User: The target is a DUF5659 domain-containing protein from Limosilactobacillus: MNTATLKALQNWLHGRGYILEQGDSQLILKYHGKERAVITSPDRYQVKDLDLDFNDWVEFNKCIRNIRHYLASND

The starting antibody Fv is: VH: QVQLVQSGAEVKKPGASVKVSCKGSGYRETNDLYHWVRQAPGQRLEWIGEIDPSDGYTYYNQKFKGRVTLTVDISASTAYMELSSLRSEDTAVYYCARDASSESDEDDGYVWGQGTLVTVSS VL: DVVMTQSPLSLPVTPGEPASISCRSSQSDEEFDSNFFANWYLQKPGQSPQLLIYGNSKRGSGVPDRFSGSGSGTDFTLKISRVEAEDVGVYYCMQDGTGFPTFGQGTKVEIK

Co-folded model of the target and the binder:
Amino acid sequence: MNTATLKALQNWLHGRGYILEQGDSQLILKYHGKERAVITSPDRYQVKDLDLDFNDWVEFNKCIRNIRHYLASND
Amino acid sequence: QVQLVQSGAEVKKPGASVKVSCKGSGYRETNDLYHWVRQAPGQRLEWIGEIDPSDGYTYYNQKFKGRVTLTVDISASTAYMELSSLRSEDTAVYYCARDASSESDEDDGYVWGQGTLVTVSS
Amino acid sequence: DVVMTQSPLSLPVTPGEPASISCRSSQSDEEFDSNFFANWYLQKPGQSPQLLIYGNSKRGSGVPDRFSGSGSGTDFTLKISRVEAEDVGVYYCMQDGTGFPTFGQGTKVEIK
């Protein structure tokens, strides 16, 4: 996964309806224009919206883990 | 109905490897993750790792990294967990579980396999 | 690793009465508070675990409304408003927000 660039991660997330934006020293994860998380390290992130049904929650957590894995591979 | 059927119990010697299978049925989609969890006698549940069958994404509990390998055979609808360099403390019931994103129904939750007892004894 | 600590570890109850189980994470840094999601599972005797609560407070499908979850930060609670005989088993909390998922020790609920 690390040889996959940030662009490859963004494309993977886009296929799941998520947009990952690069901000100042952080990544911002959005779903339909709404921020769902802000990620600064593999184990440091803030969740912005917890009102998800089960299937959306499972997909969100999968997306978060893949972002965290990407960050860990680039540390 | 989503069902997970695991391979039978195994008895192994220290230093050996074990490969547990988890065959799924009733799925319409292969995007959901397989999770692996174990429970040693009298101990808490312990998460081992997860694998996304669609792209091979894995994430492991660091305690097992280097000793565990998760794989999926998509054509067989079967997930595998292989644990190497077995020790007596690896004696446990090993479970697979899968996100139940059933056929647009409102079935939420995880489907768990029946468990596979792995006994490691000298 | 995040350690989840459940209390009590053993909970004898009378049917029809409420039960409450707490779970606390070992997080050492307060900026992670909003990242914690407690899931709650019930493992009935001889069965695999089953999901009760996800994302702190959302009930899984088919889970009766006598089960409720609450909490934030490092402190989470599962409540059963009226315990029924089929509710016996071991209840586990699991965090799913920092590092890899980790489970509490379990709380054995049994009829006294």
């Amino acid at each position: 996964m690390n040889t996959a660039t940030l662009k490859a991660l963004q494309n993977w997330l886009h296929g799941r309806g998520y947009i990952l934006e690069q901000g100042d020293s952080q990544l911002i994860l959005k779903y339909h224009g709404k921020e769902r998380a802000v990620i600064t390290s593999p184990d440091r992130y803030q969740v912005k919206d917890l009102d998800l049904d089960f299937n959306d929650w499972v997909e969100f957590n999968k997306c978060i883990r893949n972002i965290r894995h990407y960050l860990a591979s680039n540390d | 109905q989503v069902q997970l059927v695991q391979s039978g119990a195994e008895v192994k010697k220290p230093g050996a490897s074990v490969k547990v299978s988890c065959k799924g049925s009733g799925y319409r989609e292969t995007n959901d993750l397989y999770h692996w969890v174990r429970q040693a006698p009298g101990q808490r549940l312990e998460w081992i790792g997860e694998i996304d069958p669609s792209d091979g994404y894995t994430y492991y509990n660091q305690k097992f990294k280097g000793r565990v390998t998760l794989t999926v055979d998509i054509s067989a609808s079967t997930a595998y967990m292989e644990l190497s360099s077995l020790r007596s403390e690896d004696t446990a019931v090993y479970y697979c579980a899968r996100d139940a994103s059933s056929e647009s129904d409102e079935d939420d939750g995880y489907v768990w396999g029946q468990g596979t007892l792995v006994t490691v004894s000298s | 690793d995040v350690v989840m600590t459940q209390s009590p570890l053993s909970l004898p109850v009378t049917p029809g009465e409420p039960a409450s189980i707490s779970c606390r994470s070992s997080q050492s840094d307060e900026e992670f508070d909003s990242n914690f999601f407690a899931n709650w599972y019930l493992q009935k005797p001889g069965q695999s675990p089953q999901l009760l609560i996800y994302g702190n407070s959302k009930r899984g499908s088919g889970v009766p409304d006598r089960f409720s979850g609450s909490g934030s930060g490092t402190d989470f609670t599962l409540k059963i408003s009226r315990v029924e005989a089929e509710d016996v088993g071991v209840y586990y909390c699991m965090q799913d927000g920092t590092g890899f998922p980790t489970f509490g020790q379990g709380t054995k609920v049994e009829i006294k």

Expert: All structures and binding effects here are predicted rather than measured.

User: Numbering runs sequentially along each chain, with H: and L: marking heavy and light residues and the target's unprefixed. Explain what L:F32I/L:Y54I does to binding.

Expert: L:F32 rests on D43, and L:Y54 on D53, F54 and W57. The pair is predicted to impair binding. No reliable pose emerges, perhaps because isoleucine cannot replace the tyrosine's ring or its hydrogen bond to F54's backbone.

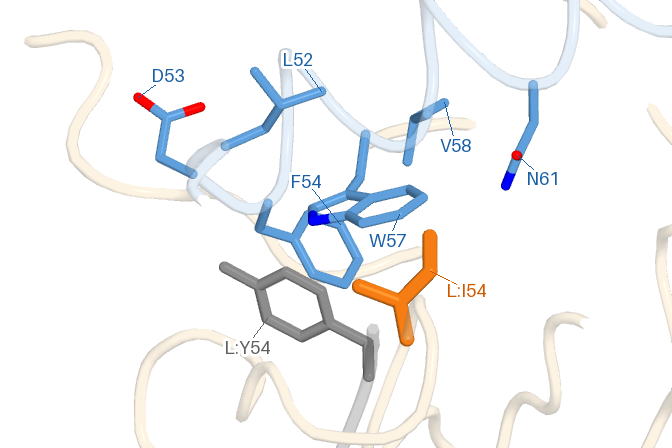
L:Y54I, old side chain gray and new orange, with target D53, F54 and W57 in blue. The close-ups each come from a single predicted structure, whose polar contacts are dashed; a bond that most other predictions lack is treated as absent in the text.

User: Is the binder improved by H:E50D/L:G55I?

Expert: H:E50 salt-bridges R65, and L:G55 grazes W57. Predicted binding hardly changes. The pose shifts, and isoleucine's packing against L50 and W57 may offset the shorter acid's lost bridge.

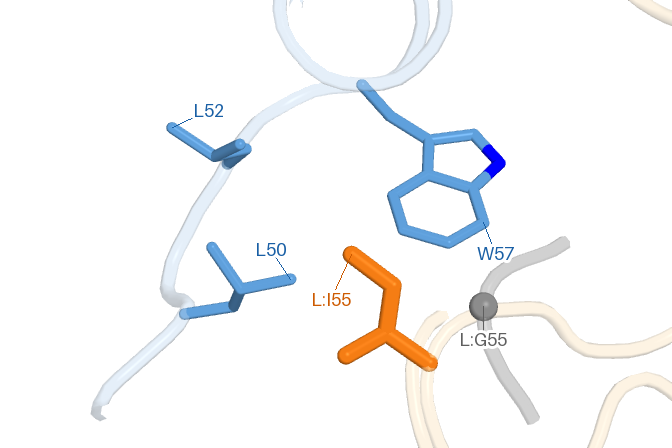
L:G55I with target L50, L52 and W57.

User: Will H:D108M/L:N39I bind worse?

Expert: The originals lie against F54 and W57, respectively. The variant is expected to bind about equally, so the start remains the running best. Both replacements make little contact, but gains elsewhere, including an H:D55 salt bridge to R16, may compensate.

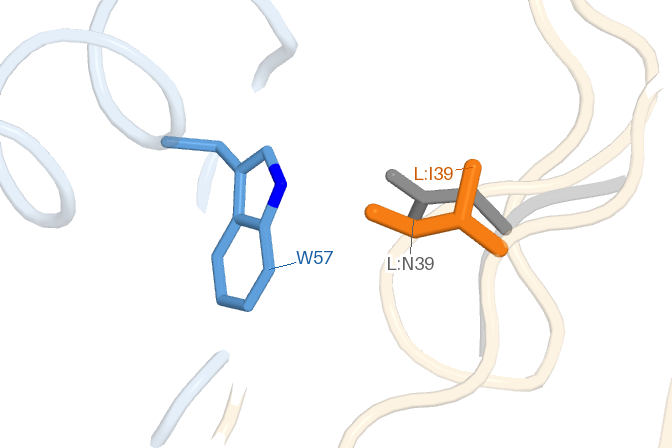
L:N39I with target W57.

User: Explain what H:Y110N/L:N35S does.

Expert: H:Y110 contacts F54, while L:N35 hydrogen-bonds to the Y45 and V47 backbones. The pair enhances predicted binding and becomes the running best. Both smaller residues only skim those partners, so the contacts leave the gain unexplained.

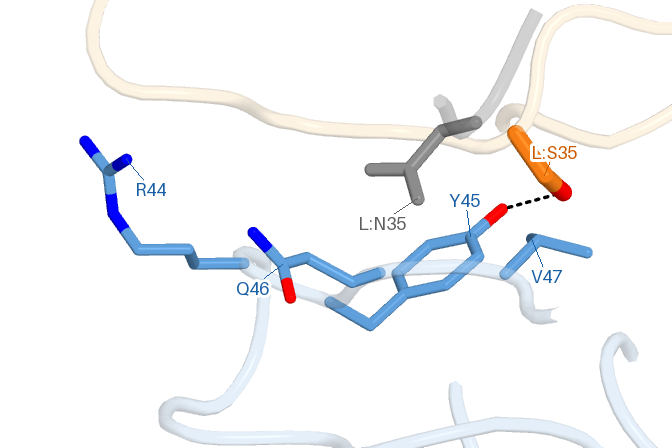
L:N35S with target Y45, Q46 and V47.

User: Does H:D55L/L:E31W improve on that?

Expert: H:D55 brushes M1 and W12, and L:E31 has no stable partner. Modelled binding stays similar, so neither mutation is kept. Leucine meets W12 and N66, and tryptophan covers T40 and R44 through Q46, yet the added contact brings no evident benefit.

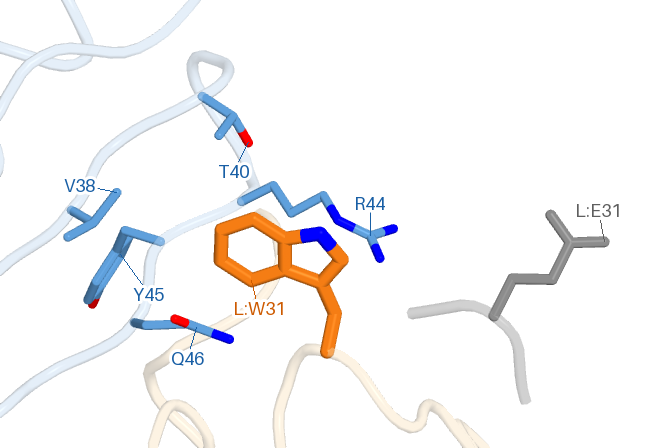
L:E31W with target T40, R44, Y45 and Q46, the old binder overlaid on the new pose.

User: Will H:Y57F/L:P101E bind worse?

Expert: Both originals lightly touch R65, with H:Y57 also near M1 and N66. Yes, predicted binding is worse. Without a dependable pose, the lost hydroxyl and the replaced proline both remain possible causes.

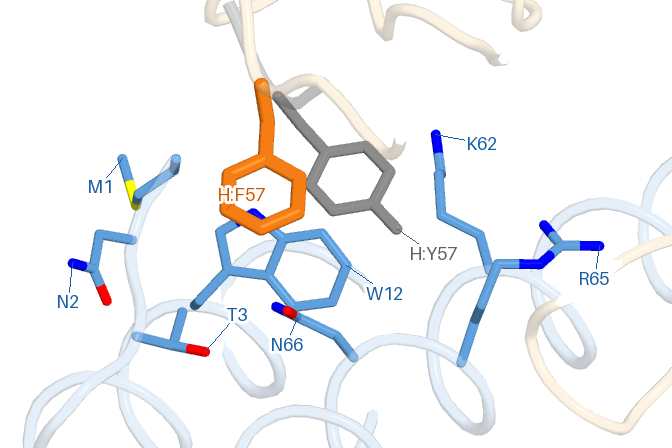
H:Y57F overlaid on the earlier pose, with target M1, R65 and N66.

User: Explain what L:S34G/L:D96Q does.

Expert: L:S34 has no lasting contact, and L:D96 salt-bridges R65. Computed binding improves, making this the running best. Glycine grazes Q46, and glutamine Y45, W57 and N61. H:D52 takes over R65 from H:E50 and L:F37 gains Y45, suggesting a favorable rearrangement.

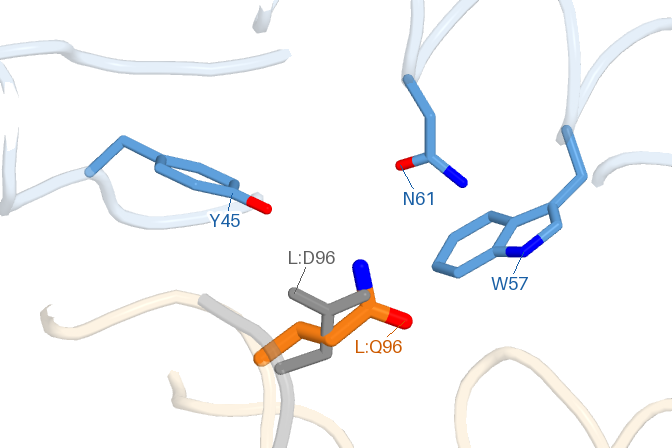
L:D96Q with target Y45, W57 and N61, the old binder overlaid on the new pose.

User: Is the binder improved by H:N110F/L:S35W?

Expert: H:N110 skims F54, and L:S35 skims Q46 and V47. It appears not, as predicted binding worsens greatly. Phenylalanine adds no packing, tryptophan reaches D49, and H:D99 loses F54. The added bulk may fit poorly.

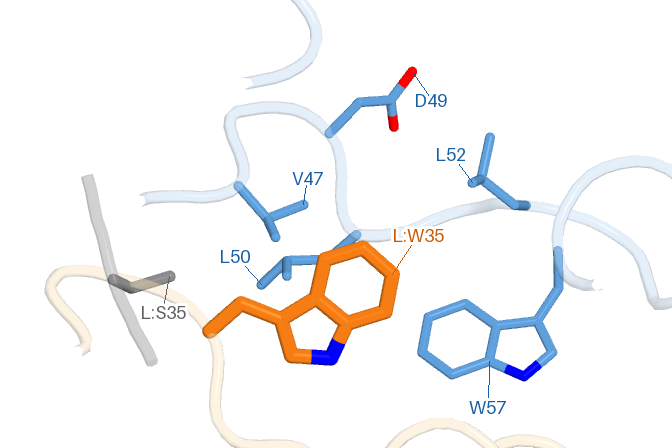
L:S35W with target V47, D49 and L50.

User: Will H:D99Y/L:F32I bind worse?

Expert: H:D99 sits against F54, and L:F32 against R44. Yes, weaker binding is expected. Tyrosine spans F54, W57 and V58, but isoleucine only brushes Q46. L:F37 loses Y45 and L:Y54 its bond to L52, which may outweigh the new packing.

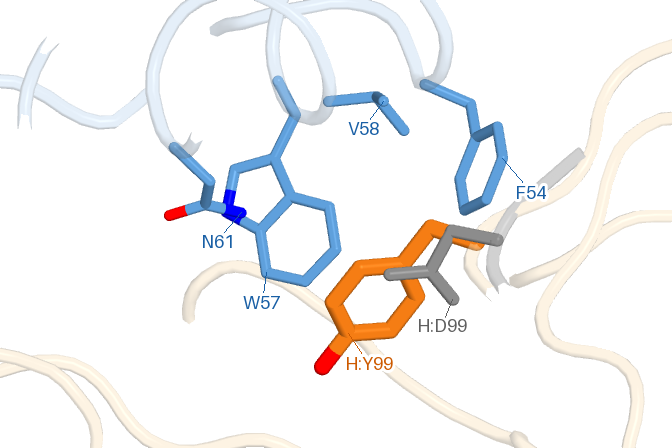
H:D99Y with target F54, W57 and V58.

User: Explain what H:G109F/L:Y54I/L:G97M does.

Expert: H:G109 grazes F54, L:Y54 holds L52 through F54 and W57, and L:G97 pairs backbones with Y45. Predicted binding is severely impaired. No credible pose results, plausibly because the tyrosine is lost or large side chains crowd the glycine sites.

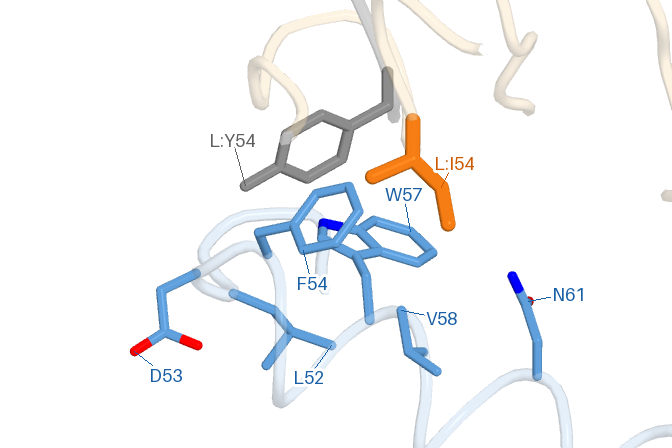
L:Y54I with target L52, D53, F54 and W57.

User: Is H:Y57E/L:G99D an improvement?

Expert: H:Y57 leans on R65 and H69, while L:G99 pairs backbones with D43. Apparently not, since modelled binding worsens. Glutamate merely brushes M1 and N2. Aspartate bridges to R68 but lies near D43, which probably repels it.

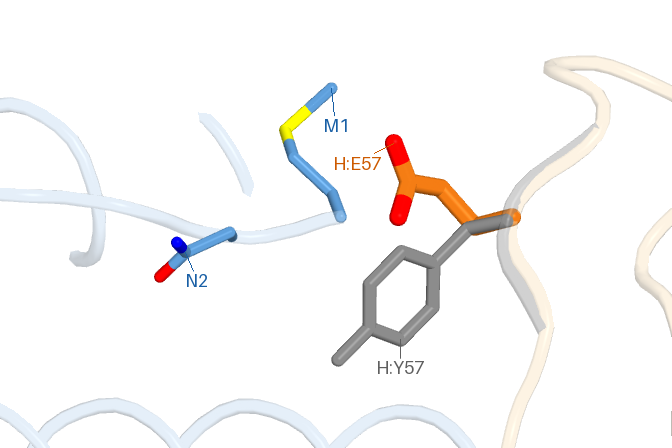
H:Y57E with target M1 and N2, the old binder overlaid on the new pose.

User: Will L:Y54R/L:G99E bind worse?

Expert: L:Y54 hydrogen-bonds to the backbones of L52 and F54, and L:G99 to that of D43. Yes, the prediction is far worse. Arginine keeps the L52 bond but loses the F54 bond, glutamate puts like charge against D43, and L:F37 leaves Y45 and W57. Each could contribute.

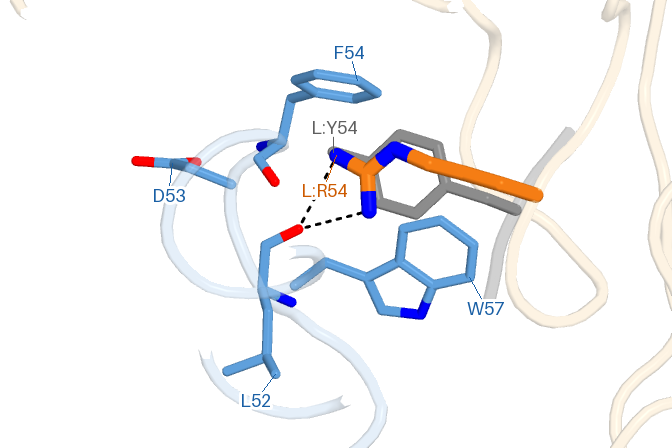
L:Y54R with target L52, F54 and W57.

User: Explain what L:F32R/L:G99H does.

Expert: L:F32 contacts R44, and L:G99 bonds to D43. The pair impairs computed binding. Arginine scarcely reaches the similarly charged R44, and histidine trades the D43 bond for slight contact with R68. Side-chain bulk at L:99 may therefore matter even without negative charge.

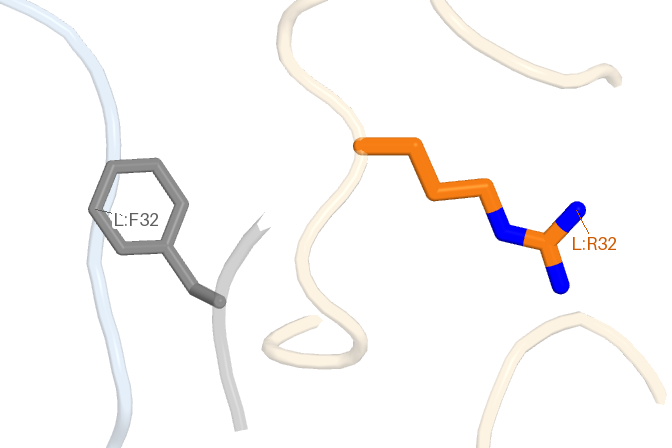
L:F32R, the old binder overlaid on the new pose, with no target residue close enough to draw.

User: Is the binder improved by H:N110S/L:D29S?

Expert: H:N110 grazes F54, and L:D29 has no consistent partner. It appears not, as predicted binding declines. The serines leave the contacts unchanged, so the cause is unclear.

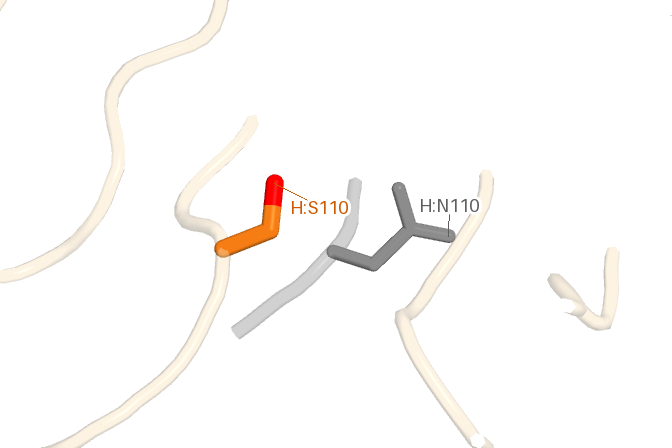
H:N110S, with no target residue close enough to draw.

User: Will H:D52R/L:D29S bind worse?

Expert: H:D52 salt-bridges K62 and R65, while L:D29 holds nothing steadily. Yes, much weaker binding is predicted. No trustworthy pose emerges, and reversing the charge beside two positive residues is a likely cause, though L:D29S may contribute.

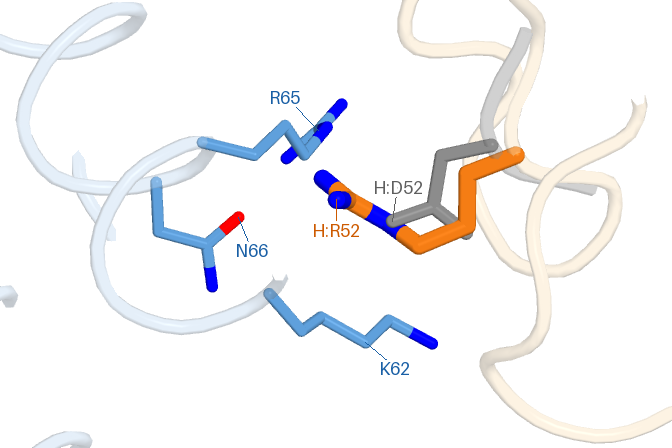
H:D52R overlaid on the earlier pose, with target K62, R65 and N66.

User: Explain what H:Y57D/H:S101L/L:G60F does.

Expert: H:Y57 rests on R65 and H69, H:S101 on V58, and L:G60 has no regular contact. The trio enhances predicted binding and becomes the running best. Aspartate salt-bridges R65 and hydrogen-bonds to H69, leucine meets N55, and phenylalanine lies against F54. H:E50 reclaims R65 from H:D52, and L:S35 pairs backbones with Y45. Charge matching and aromatic packing may both help.

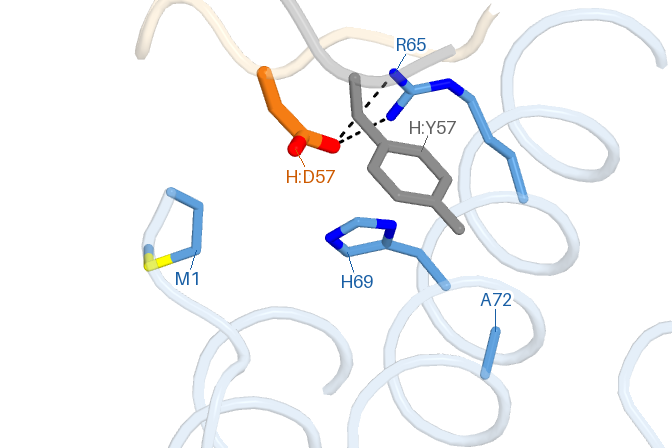
H:Y57D with target R65 and H69.

User: Does H:D99A/L:T98Y/L:G99D improve on that?

Expert: H:D99 contacts F54 and V58, L:T98 hydrogen-bonds to D43, and L:G99 to D43 and R68. Apparently not, as modelled binding worsens. Alanine keeps the packing, but both D43 bonds disappear and aspartate brings like charge near D43, probably explaining the decline.

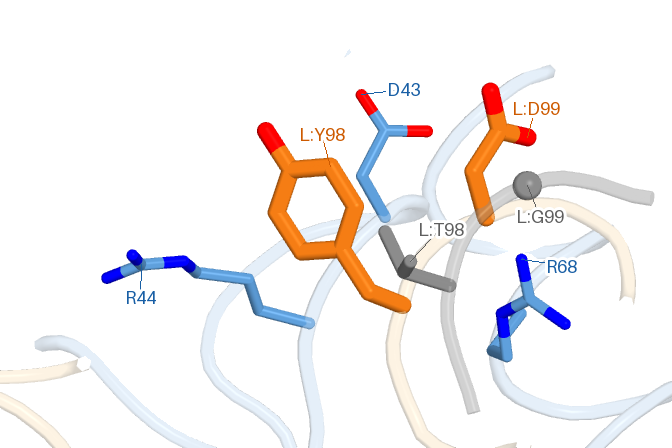
L:G99D and L:T98Y with target D43, R44 and R68.

User: Will L:F32S/L:A38P bind worse?

Expert: Neither original now touches the target consistently. Yes, predicted binding is worse. Serine skims R44 through Q46, proline finds no partner, and L:S35 loses its Y45 bond, perhaps because proline distorts the loop.

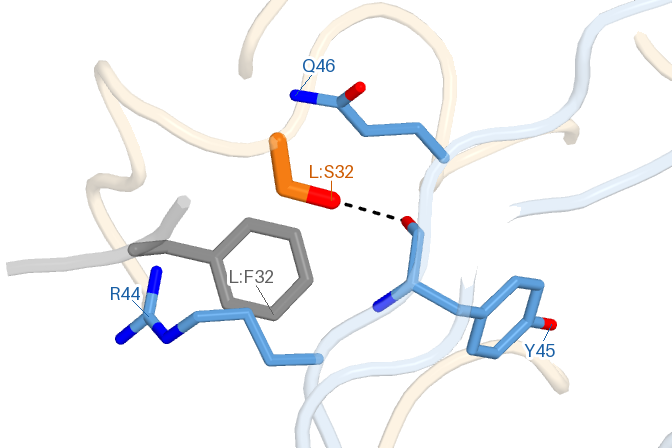
L:F32S with target R44, Y45 and Q46, the old binder overlaid on the new pose.

User: Which design is best overall?

Expert: The one carrying H:Y57D/H:S101L/H:Y110N/L:S34G/L:N35S/L:G60F/L:D96Q is predicted to bind far better than the start, with moderate confidence in its interface: VH: QVQLVQSGAEVKKPGASVKVSCKGSGYRETNDLYHWVRQAPGQRLEWIGEIDPSDGDTYYNQKFKGRVTLTVDISASTAYMELSSLRSEDTAVYYCARDALSESDEDDGNVWGQGTLVTVSS VL: DVVMTQSPLSLPVTPGEPASISCRSSQSDEEFDGSFFANWYLQKPGQSPQLLIYGNSKRFSGVPDRFSGSGSGTDFTLKISRVEAEDVGVYYCMQQGTGFPTFGQGTKVEIK

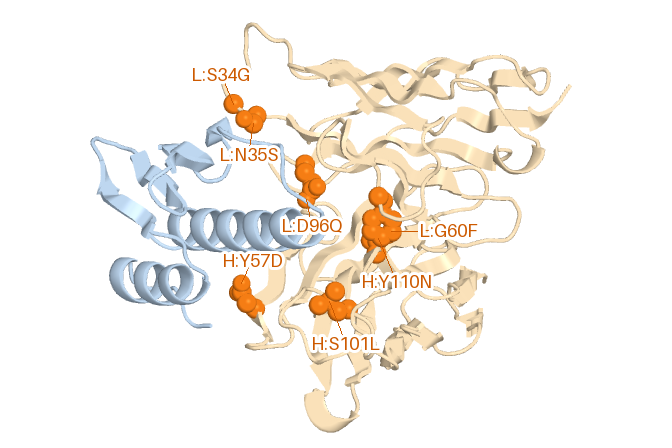
The final complex, target pale blue and binder pale orange, with side chains changed from the start as orange spheres.

User: What does this target want from a binder?

Expert: The predictions favor acids at H:50, H:52 and H:57 facing positive K62 and R65, and lysine at L:58 opposite D51. They favor aromatics at L:37, L:54 and L:60 on the hydrophobic surface formed by Y45, F54 and W57, with tyrosine at L:54 also bonding to the target backbone. Along D43 through V47, they favor small residues that allow backbone hydrogen bonds: L:S35, L:T98 and L:G99.

They disfavor replacing L:Y54, positive charge at H:52, bulk at L:35, and acidic or large side chains at L:99. Because every trial combines mutations, each preference remains an inference.